Scientist: The target is a fungal NADP-dependent oxidoreductase domain-containing protein: MSTASLPTPLPTKPLGTDGPIVPAMAVGMMSLGGAYGPGGDDPSRLAFLDALYAIGARHWDNADIYGDSEDLVGKWITANPEKRKDVFLTTKFGFTGTITTRALNSDPAYVKEACARSLERLKTDYIDLYYCHRVDGKTPIEETVKAMVELKNQGKIKYIGLSEVTASTIRRAHAVHPITALQIEYSPWALDIETISGPGAGPPSILDTCKELGIAVVAYSPLGRGFLTGAIKSPADVAGDWRKMLPRFQPENFDKNFELVRKIEEIARSKGVTPSQLVLAFLLAQWDGVHPLFGTKSVDRAEENLAALSVKLTDDEIRAVRKACDDCVITGSRYPEGATLLLLGETPELKKA

The starting minibinder is: MRLTLEELKEVYSEEDAEAIYDALMDFKDKYADSDDGVAQFNAFAKLDQFIKDRIGPENAPHFLLVAAQDFGVLELYFFFFPI

Predicted starting complex, target first:
């Protein structure tokens, strides 16, 4: 039983040095996108958005490839036009969602076409934060960002973000125009951004680069895709659940990986909070610029996660979580082979004639 | 559904397009709406490997993204490929 309570009002902070004031955590909309087949359950999904709005959880993360999530948000906005200004609405471009053309596209013309489609689906004339979801490896990042700046100058987007790019790509992008946020995986199971600047490359790290430049880190999968919640204590706890089949849950890896979960559970119990609340508070404590991004379809789960904003960790508690991360050997790939091709993107240099 | 046999034949050989389509329909018909998460995961993992064998590991994640959207299994896809 957690002693943490949902703060009212929900705490806000800057998204990056000169960025907008937003709720300290973001809520991902991927879970809402077509998860239940044709059309989905619109009344339930709209009620969930209403609940998020009511508790102040108004930093909403979308992408154009999250099924019908943009269309769902568009329905909500159409029904609540006076509330649009209160929502910090984000979406992304880059995945084309087709097999007959390029799989990834970050060309200037595509950026503008994708933005227009997202505005139409969202039923709004502006996006608060627009991300390049993935770079295509063919378009210099400077050209992509220049196209995004044109959209900003036209009032179609307010802020510019990147997702899953190296420190080098971040610096090149930021030199064209300030980048507000980097969306990237960050959790006790995925601390790579603290030490690497890209694949096989050391400091200054991606996190160091974001701190230096004042770029917020929007941390996705902050709970290790559910592994770090403490709900799973043995393979039997996920019987009938596809998480049982992940490499880290296989018998040869489970006991080693579960050691971190057990230590997090002990620290959380000692603090009187849930493991999810401990992990989210730990990430928030690493740097003011960190905004955890969680996904859920449950109001109760969202409130539990957001209650982490009322958790104040002592230095000893932070060190205990850090020690658990350092001491525990994590075995088994986080993702299947081939997934790393989608991560930590680089682009060709911008050539001068 | 965007992954029709006709669309696949525009990109792949007739043999590959037909084999891929048959695998997609088998997954869709038996597993996409299943409440058995272990069976669903195993079937998706087999589909992933089948697609990798046909079109390569560098192309499979993008292909499976389109399939996951068509079948309403984006959360399952995310456990294989972050998006």
């Amino acid at each position: 039983m957690s002693t943490a309570s949902l703060p009212t009002p929900l705490p806000t902070k800057p998204l990056g040095t000169d960025g907008p004031i937003v709720p300290a955590m973001a809520v991902g909309m991927m879970s809402l996108g077509g998860a239940y087949g044709p059309g989905g359950d619109d009344p339930s999904r709209l009620a969930f958005l209403d609940a998020l709005y009511a508790i102040g959880a108004r930093h909403w993360d979308n992408a154009d490839i999250y099924g019908d999530s943009e269309d769902l948000v568009g329905k909500w906005i159409t029904a609540n036009p006076e509330k649009r200004k209160d929502v910090f609405l984000t979406t992304k471009f880059g995945f084309t969602g087709t097999i007959t053309t390029r799989a990834l596209n970050s060309d200037p013309a595509y950026v503008k076409e994708a933005c227009a489609r997202s505005l139409e689906r969202l039923k709004t004339d502006y996006i608060d934060l627009y991300y390049c979801h993935r770079v295509d490896g063919k378009t210099p990042i400077e050209e992509t960002v220049k196209a995004m700046v044109e959209l900003k100058n036209q009032g179609k987007i307010k802020y510019i973000g990147l997702s899953e790019v190296t420190a080098s790509t971040i610096r090149r992008a930021h030199a064209v125009h300030p980048i507000t946020a980097l969306q990237i995986e960050y959790s006790p199971w995925a601390l790579d951004i603290e030490t690497i600047s890209g694949p096989g490359a050391g400091p200054p790290s991606i996190l160091d680069t974001c701190k230096e430049l004042g770029i917020a880190v929007v941390a996705y999968s902050p709970l290790g895709r559910g592994f770090l919640t403490g709900a799973i204590k043995s393979p039997a706890d996920v019987a009938g659940d596809w998480r049982k089949m992940l490499p880290r849950f296989q018998p040869e890896n489970f006991d080693k990986n579960f050691e971190l979960v057990r230590k997090i559970e002990e620290i959380a119990r000692s603090k009187g909070v849930t493991p999810s609340q401990l992990v989210l508070a730990f990430l928030l404590a690493q740097w003011d610029g960190v905004h955890p991004l969680f996904g859920t379809k449950s109001v109760d789960r969202a409130e539990e996660n957001l209650a982490a904003l009322s958790v104040k960790l002592t230095d000893d508690e932070i060190r205990a979580v850090r020690k658990a991360c350092d001491d525990c050997v994590i075995t088994g790939s986080r993702y299947p082979e081939g997934a790393t091709l989608l991560l930590l993107g680089e682009t060709p240099e911008l050539k001068k004639a | 559904m965007r992954l029709t046999l006709e669309e696949l034949k525009e990109v792949y050989s007739e043999e590959d397009a037909e084999a891929i389509y048959d695998a997609l329909m088998d997954f869709k018909d038996k597993y996409a709406d299943s409440d058995d998460g272990v069976a669903q995961f195993n079937a998706f993992a087999k589909l992933d490997q089948f697609i990798k064998d046909r079109i390569g590991p560098e192309n499979a994640p993008h292909f499976l993204l389109v399939a996951a959207q068509d079948f309403g299994v984006l959360e399952l896809y995310f456990f294989f490929f972050p998006i």

Colleague: All structures and binding outcomes here are computed predictions, not measurements.

Scientist: Does V38N+F80L improve the binder's affinity?

Colleague: No, predicted affinity drops sharply. In the starting design, Val38 in helix 3 rests on the target's Gly240, and Phe80 in helix 5 on its Pro336. One mutation adds polarity and the other removes a ring suited to stacking on proline. With no reliable pose for the variant, either could be responsible.

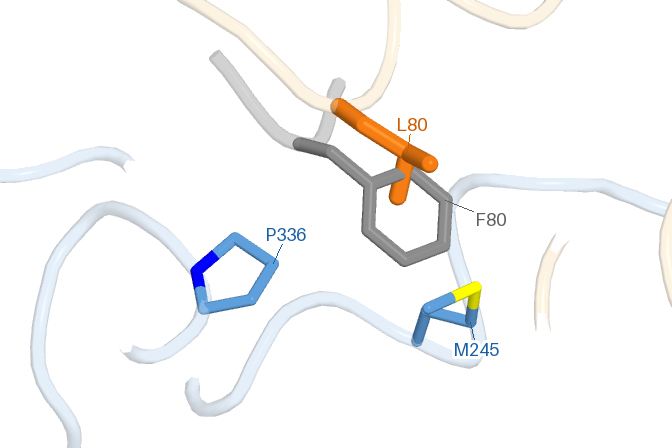
F80L near target Met245 and Pro336, with the old side chain gray, the new one orange and target residues blue. Each close-up shows one of several predicted models, with close polar atoms joined by dashes; the discussion ignores those that don't recur across predictions.

Scientist: What is expected of L8V+P82W relative to the start?

Colleague: Binding is likely much impaired, with no dependable pose. Leu8 in helix 1 touches target Ile99. Pro82, in the binder's tail, lies against target Tyr220 and Tyr335, its backbone hydrogen-bonded to Arg134. Valine may fall short, while tryptophan may crowd the site and loosen the tail.

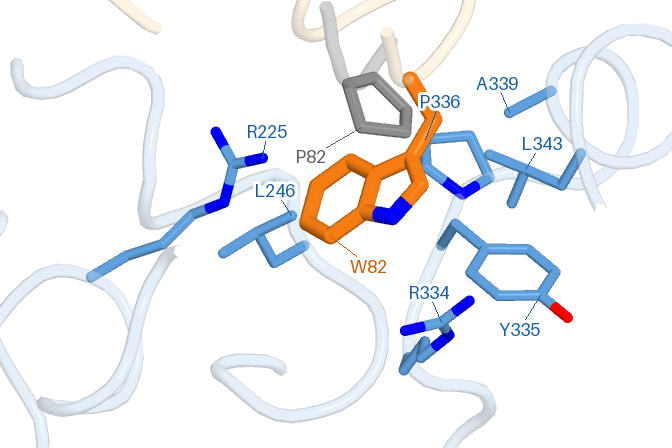
P82W among target residues including Tyr335, Pro336 and Leu343.

Scientist: Plainly, does L76F+F81R help or harm?

Colleague: It harms predicted binding badly. Leu76 in helix 5 originally meets target Trp242, and Phe81 in the tail covers target Ala339. Extra bulk or a charge could upset these nonpolar contacts, but the new complex is too uncertain to tell.

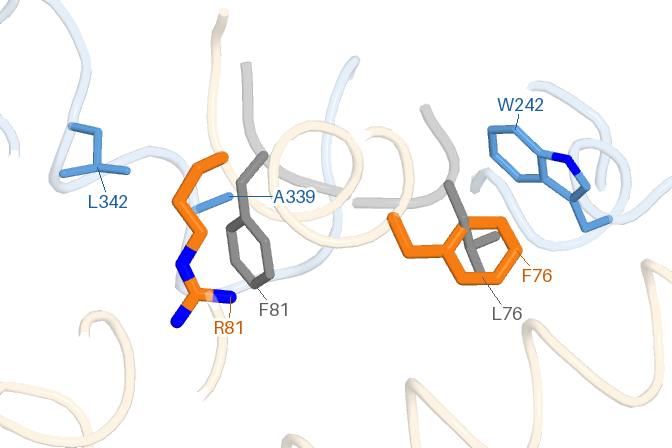
L76F and F81R with target Trp242, Ala339 and Leu342.

Scientist: Does affinity rise with H62D+F78E?

Colleague: No, it falls in the prediction. In helix 4, His62 touches target Ala103 and Leu104; aspartate keeps Ala103 and hydrogen-bonds to the target loop from Thr96 to Thr98. In helix 5, Phe78 contacts target Met30, Tyr220 and Arg225; glutamate loses Tyr220 but forms a salt bridge with Arg225. The tail also loses some packing. The new polar bonds may not repay the cost of stripping water from two carboxylates.

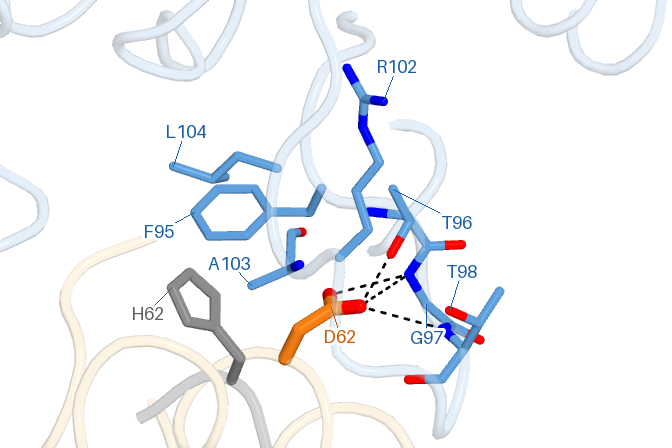
H62D beside target Thr96, Gly97, Thr98 and Ala103.

Scientist: How should L3S+L65V compare with the start?

Colleague: Likely far weaker, without a trustworthy pose. Leu3, near the binder's N-terminus, leans on target Ile99, and Leu65 in helix 4 on target Ile65 and Phe95. Both mutations shrink a hydrophobic side chain, so lost packing is plausible, though the effects aren't separated.

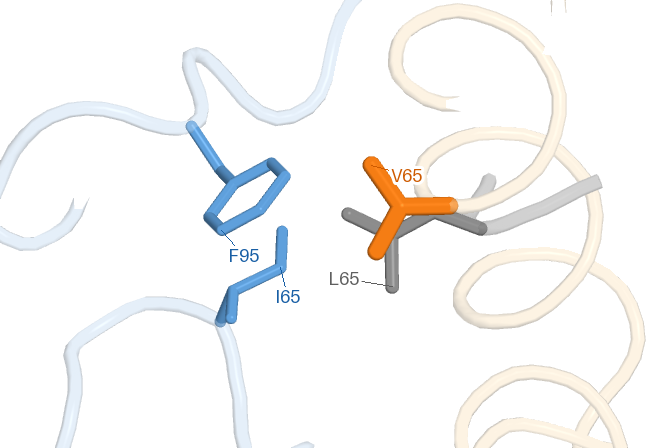
L65V beside target Ile65 and Phe95.

Scientist: Is E58I+P61H a help or a harm?

Colleague: A large predicted harm, so the start remains the incumbent. In helix 4, Glu58 only grazes target Leu341, and Pro61 brushes target Gly338 and Leu342. Such slight contacts don't explain why the variant finds no convincing pose.

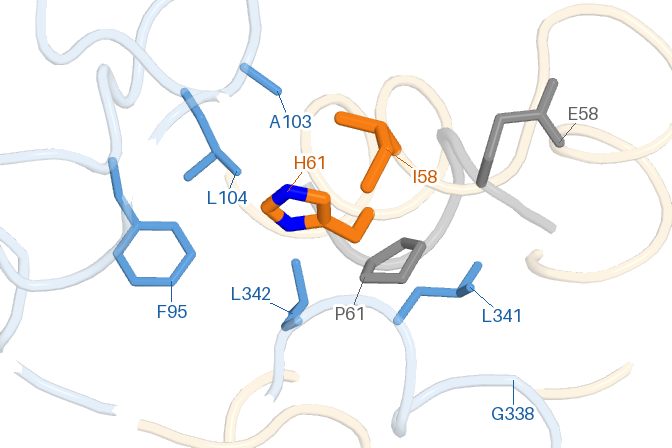
E58I and P61H near target Gly338, Leu341 and Leu342.

Scientist: Can you tell me whether F41I+P61M improves affinity?

Colleague: Yes, computed affinity improves, and this becomes the incumbent. Ile41 in helix 3 keeps phenylalanine's contact with target Trp242 but gives up Met245. Met61 settles against target Gly338 and Leu342, which proline hardly reached, and binder Glu58 now meets target Leu341. A flexible nonpolar chain may fill spare room there, although Ile41 could share the credit.

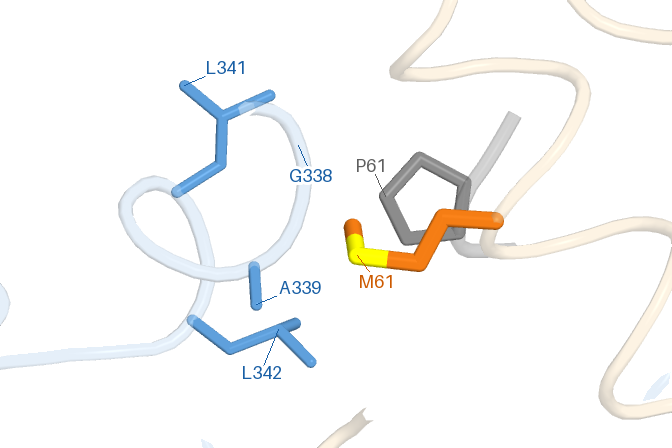
P61M with target Gly338, Ala339, Leu341 and Leu342.

Scientist: What is the outlook for V66L+F79V against that incumbent?

Colleague: Likely impaired. Leu66 in helix 4 keeps valine's contacts with target Gly97 and Thr98 and adds Ile99. Phe79 in helix 5 fills a target pocket of Ile232, Trp242, Leu246 and Phe249, whereas valine retains only the backbone hydrogen bond to target Arg225. Emptying that pocket may contribute, as may losing binder Glu75's hydrogen bond to target Ser31.

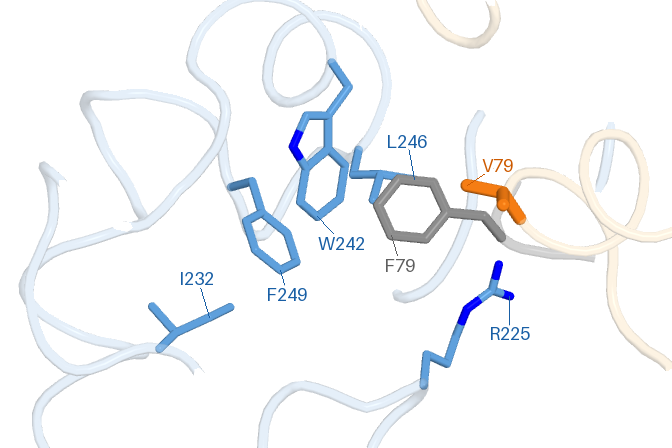
F79V with target Arg225, Ile232, Trp242, Leu246 and Phe249.

Scientist: Does D48F+F78S help or harm binding?

Colleague: It helps, by prediction, and both mutations carry forward. Phe48 in helix 3 touches target Met245 as aspartate did, but offers a nonpolar partner. Ser78 keeps target Met30 while surrendering the ring's contacts with Tyr220 and Arg225. That ring seems dispensable, though neither mutation is tested alone.

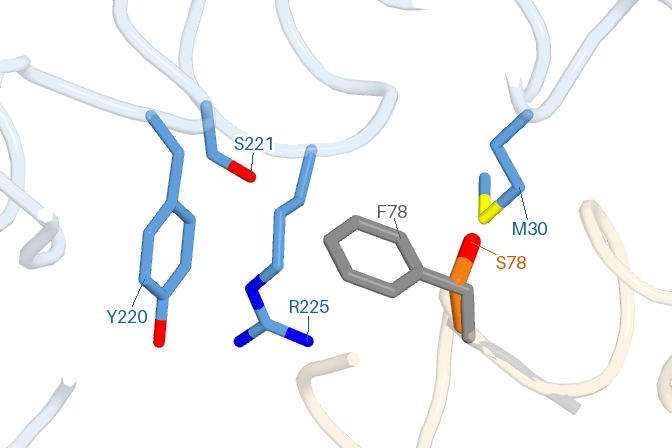
F78S near target Met30, Tyr220, Ser221 and Arg225.

Scientist: Is affinity any better with V11F+F79I?

Colleague: No, modelled affinity is steady, and the incumbent stays. Position 11 in helix 1 touches target Thr100 either way. Ile79 loses phenylalanine's pocket contacts and its bond to target Arg225, merely skimming Tyr335. New hydrogen bonds from binder Asn42 to the target backbone at Asp237 and Ala239 may compensate.

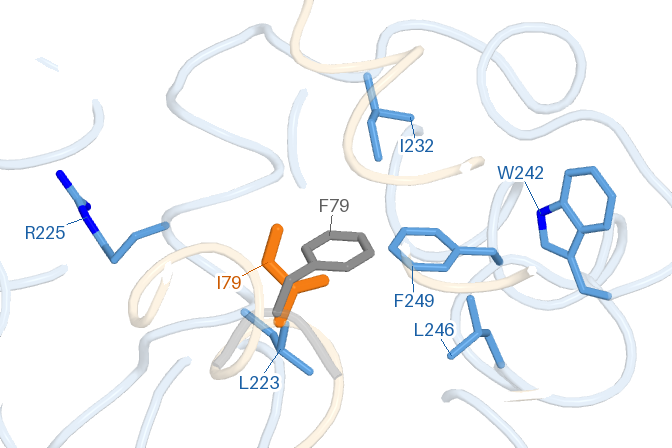
F79I among target residues including Ile232, Trp242, Leu246 and Phe249.

Scientist: Give me the expected outcome of V66S+F80Y.

Colleague: Likely weaker than the incumbent. Val66 lies along target Gly97, Thr98 and Ile99, a loop that serine scarcely reaches. Tyr80 keeps phenylalanine's current contacts with target Trp242, Met245 and Leu246 and adds Pro336. Binder Asn42 and His62 lose hydrogen bonds. Poorer loop packing or a hydroxyl in greasy surroundings could each be costly.

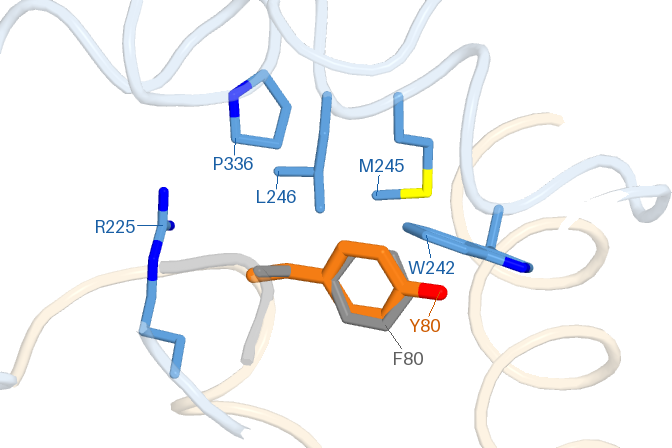
F80Y with target Trp242, Met245, Leu246 and Pro336.

Scientist: And F80N+P82I, help or harm?

Colleague: Severe harm is predicted, with no credible pose. Asparagine puts a small polar group where Phe80 meets that hydrophobic target patch. Isoleucine removes the backbone constraint of Pro82, which sits against target Tyr220, Tyr335 and Leu342. Either might unseat the binder's C-terminal end.

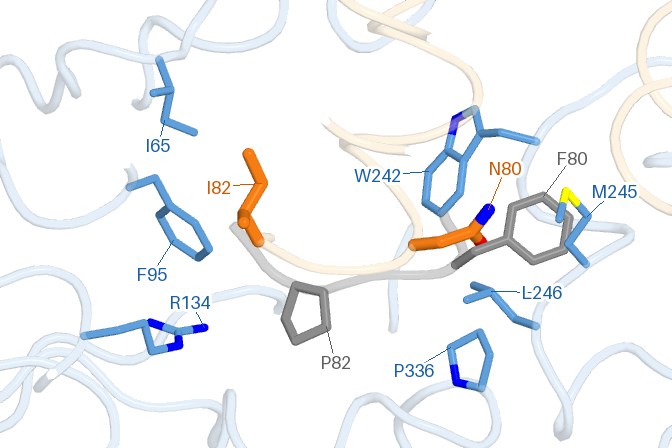
F80N and P82I with target residues including Arg134, Trp242, Met245 and Leu246.

Scientist: Would F48H+S78E raise affinity?

Colleague: No, predicted affinity holds about level, so neither is kept. His48 preserves the contact with target Met245. Glu78 touches target Met30, like serine, and adds a hydrogen bond to Ser221. Both positions appear fairly tolerant.

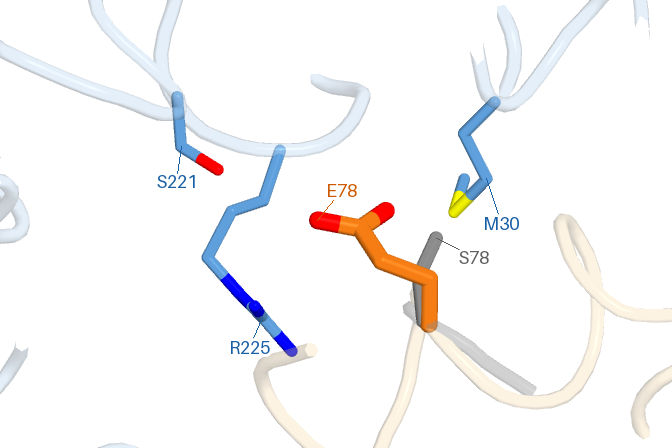
S78E beside target Met30, Ser221 and Arg225.

Scientist: Where should H62D+F79A stand relative to the incumbent?

Colleague: Binding is likely impaired. Asp62 still touches target Ala103 but loses histidine's hydrogen bond to the Thr98 backbone. Ala79 keeps its backbone bond to target Arg225 and touches Phe227, yet vacates the hydrophobic pocket. Either loss may matter, and both variants containing Asp62 fare worse.

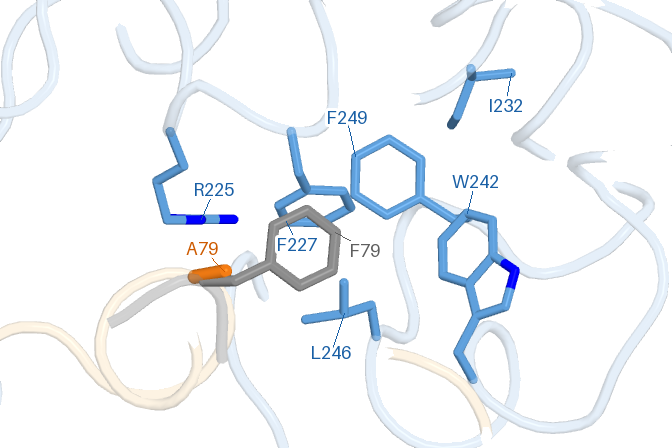
F79A with target Arg225, Phe227, Trp242 and Phe249.

Scientist: Tell me plainly whether L3V+F63V helps or harms.

Colleague: It helps predicted binding and becomes the incumbent. Val3 draws away from target Ile99, while Val63 in helix 4 maintains phenylalanine's contact with it. Binder His62 gains a hydrogen bond to the target's Thr101 backbone, and binder Leu65 meets target Ile65, although binder Arg2 approaches the like-charged target Arg121. Smaller side chains may let helix 4 seat more closely.

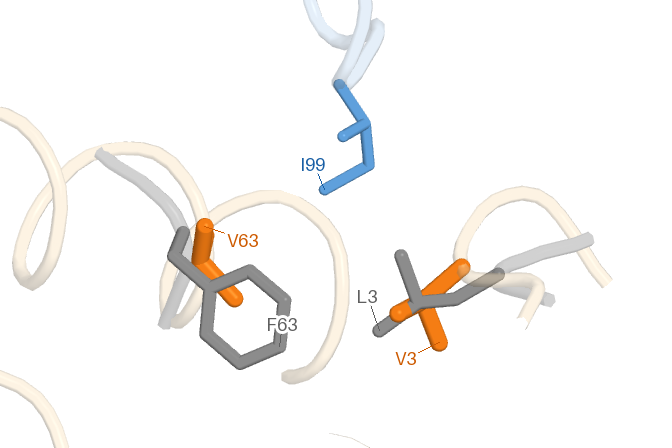
L3V and F63V around target Ile99.

Scientist: Which design is best overall?

Colleague: The one carrying L3V+F41I+D48F+P61M+F63V+F78S, predicted to bind far better than the start: MRVTLEELKEVYSEEDAEAIYDALMDFKDKYADSDDGVAQINAFAKLFQFIKDRIGPENAMHVLLVAAQDFGVLELYSFFFPI

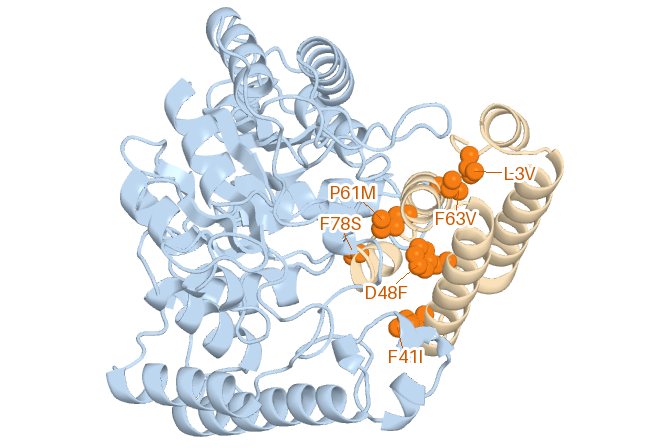
The whole final complex, with the target pale blue, the binder pale orange and side chains that differ from the start as orange spheres.

Scientist: So what does this target want from a binder?

Colleague: The predictions favor broad nonpolar packing supported by backbone hydrogen bonds, though paired mutations leave individual roles inferred. Binder Phe79 and Phe80 suit the target patch around Trp242 and Leu246. In the tail, Pro82 bonds to target Arg134, and Ile83, never varied, to target Tyr66 and His133. Helix 4 does best with methionine at 61, histidine at 62, and aliphatic Leu65 and Val66 against target Phe95 and its adjoining loop. Compact valines serve at binder positions 3 and 63, and isoleucine at 41, while 48 and 78 allow more variety.

The predictions discourage aspartate at 62, shrinking 65 or 66, and replacing Phe80 or Pro82. Smaller residues at 79 at best break even, and extra hydrogen bonds or a salt bridge do not guarantee stronger predicted binding.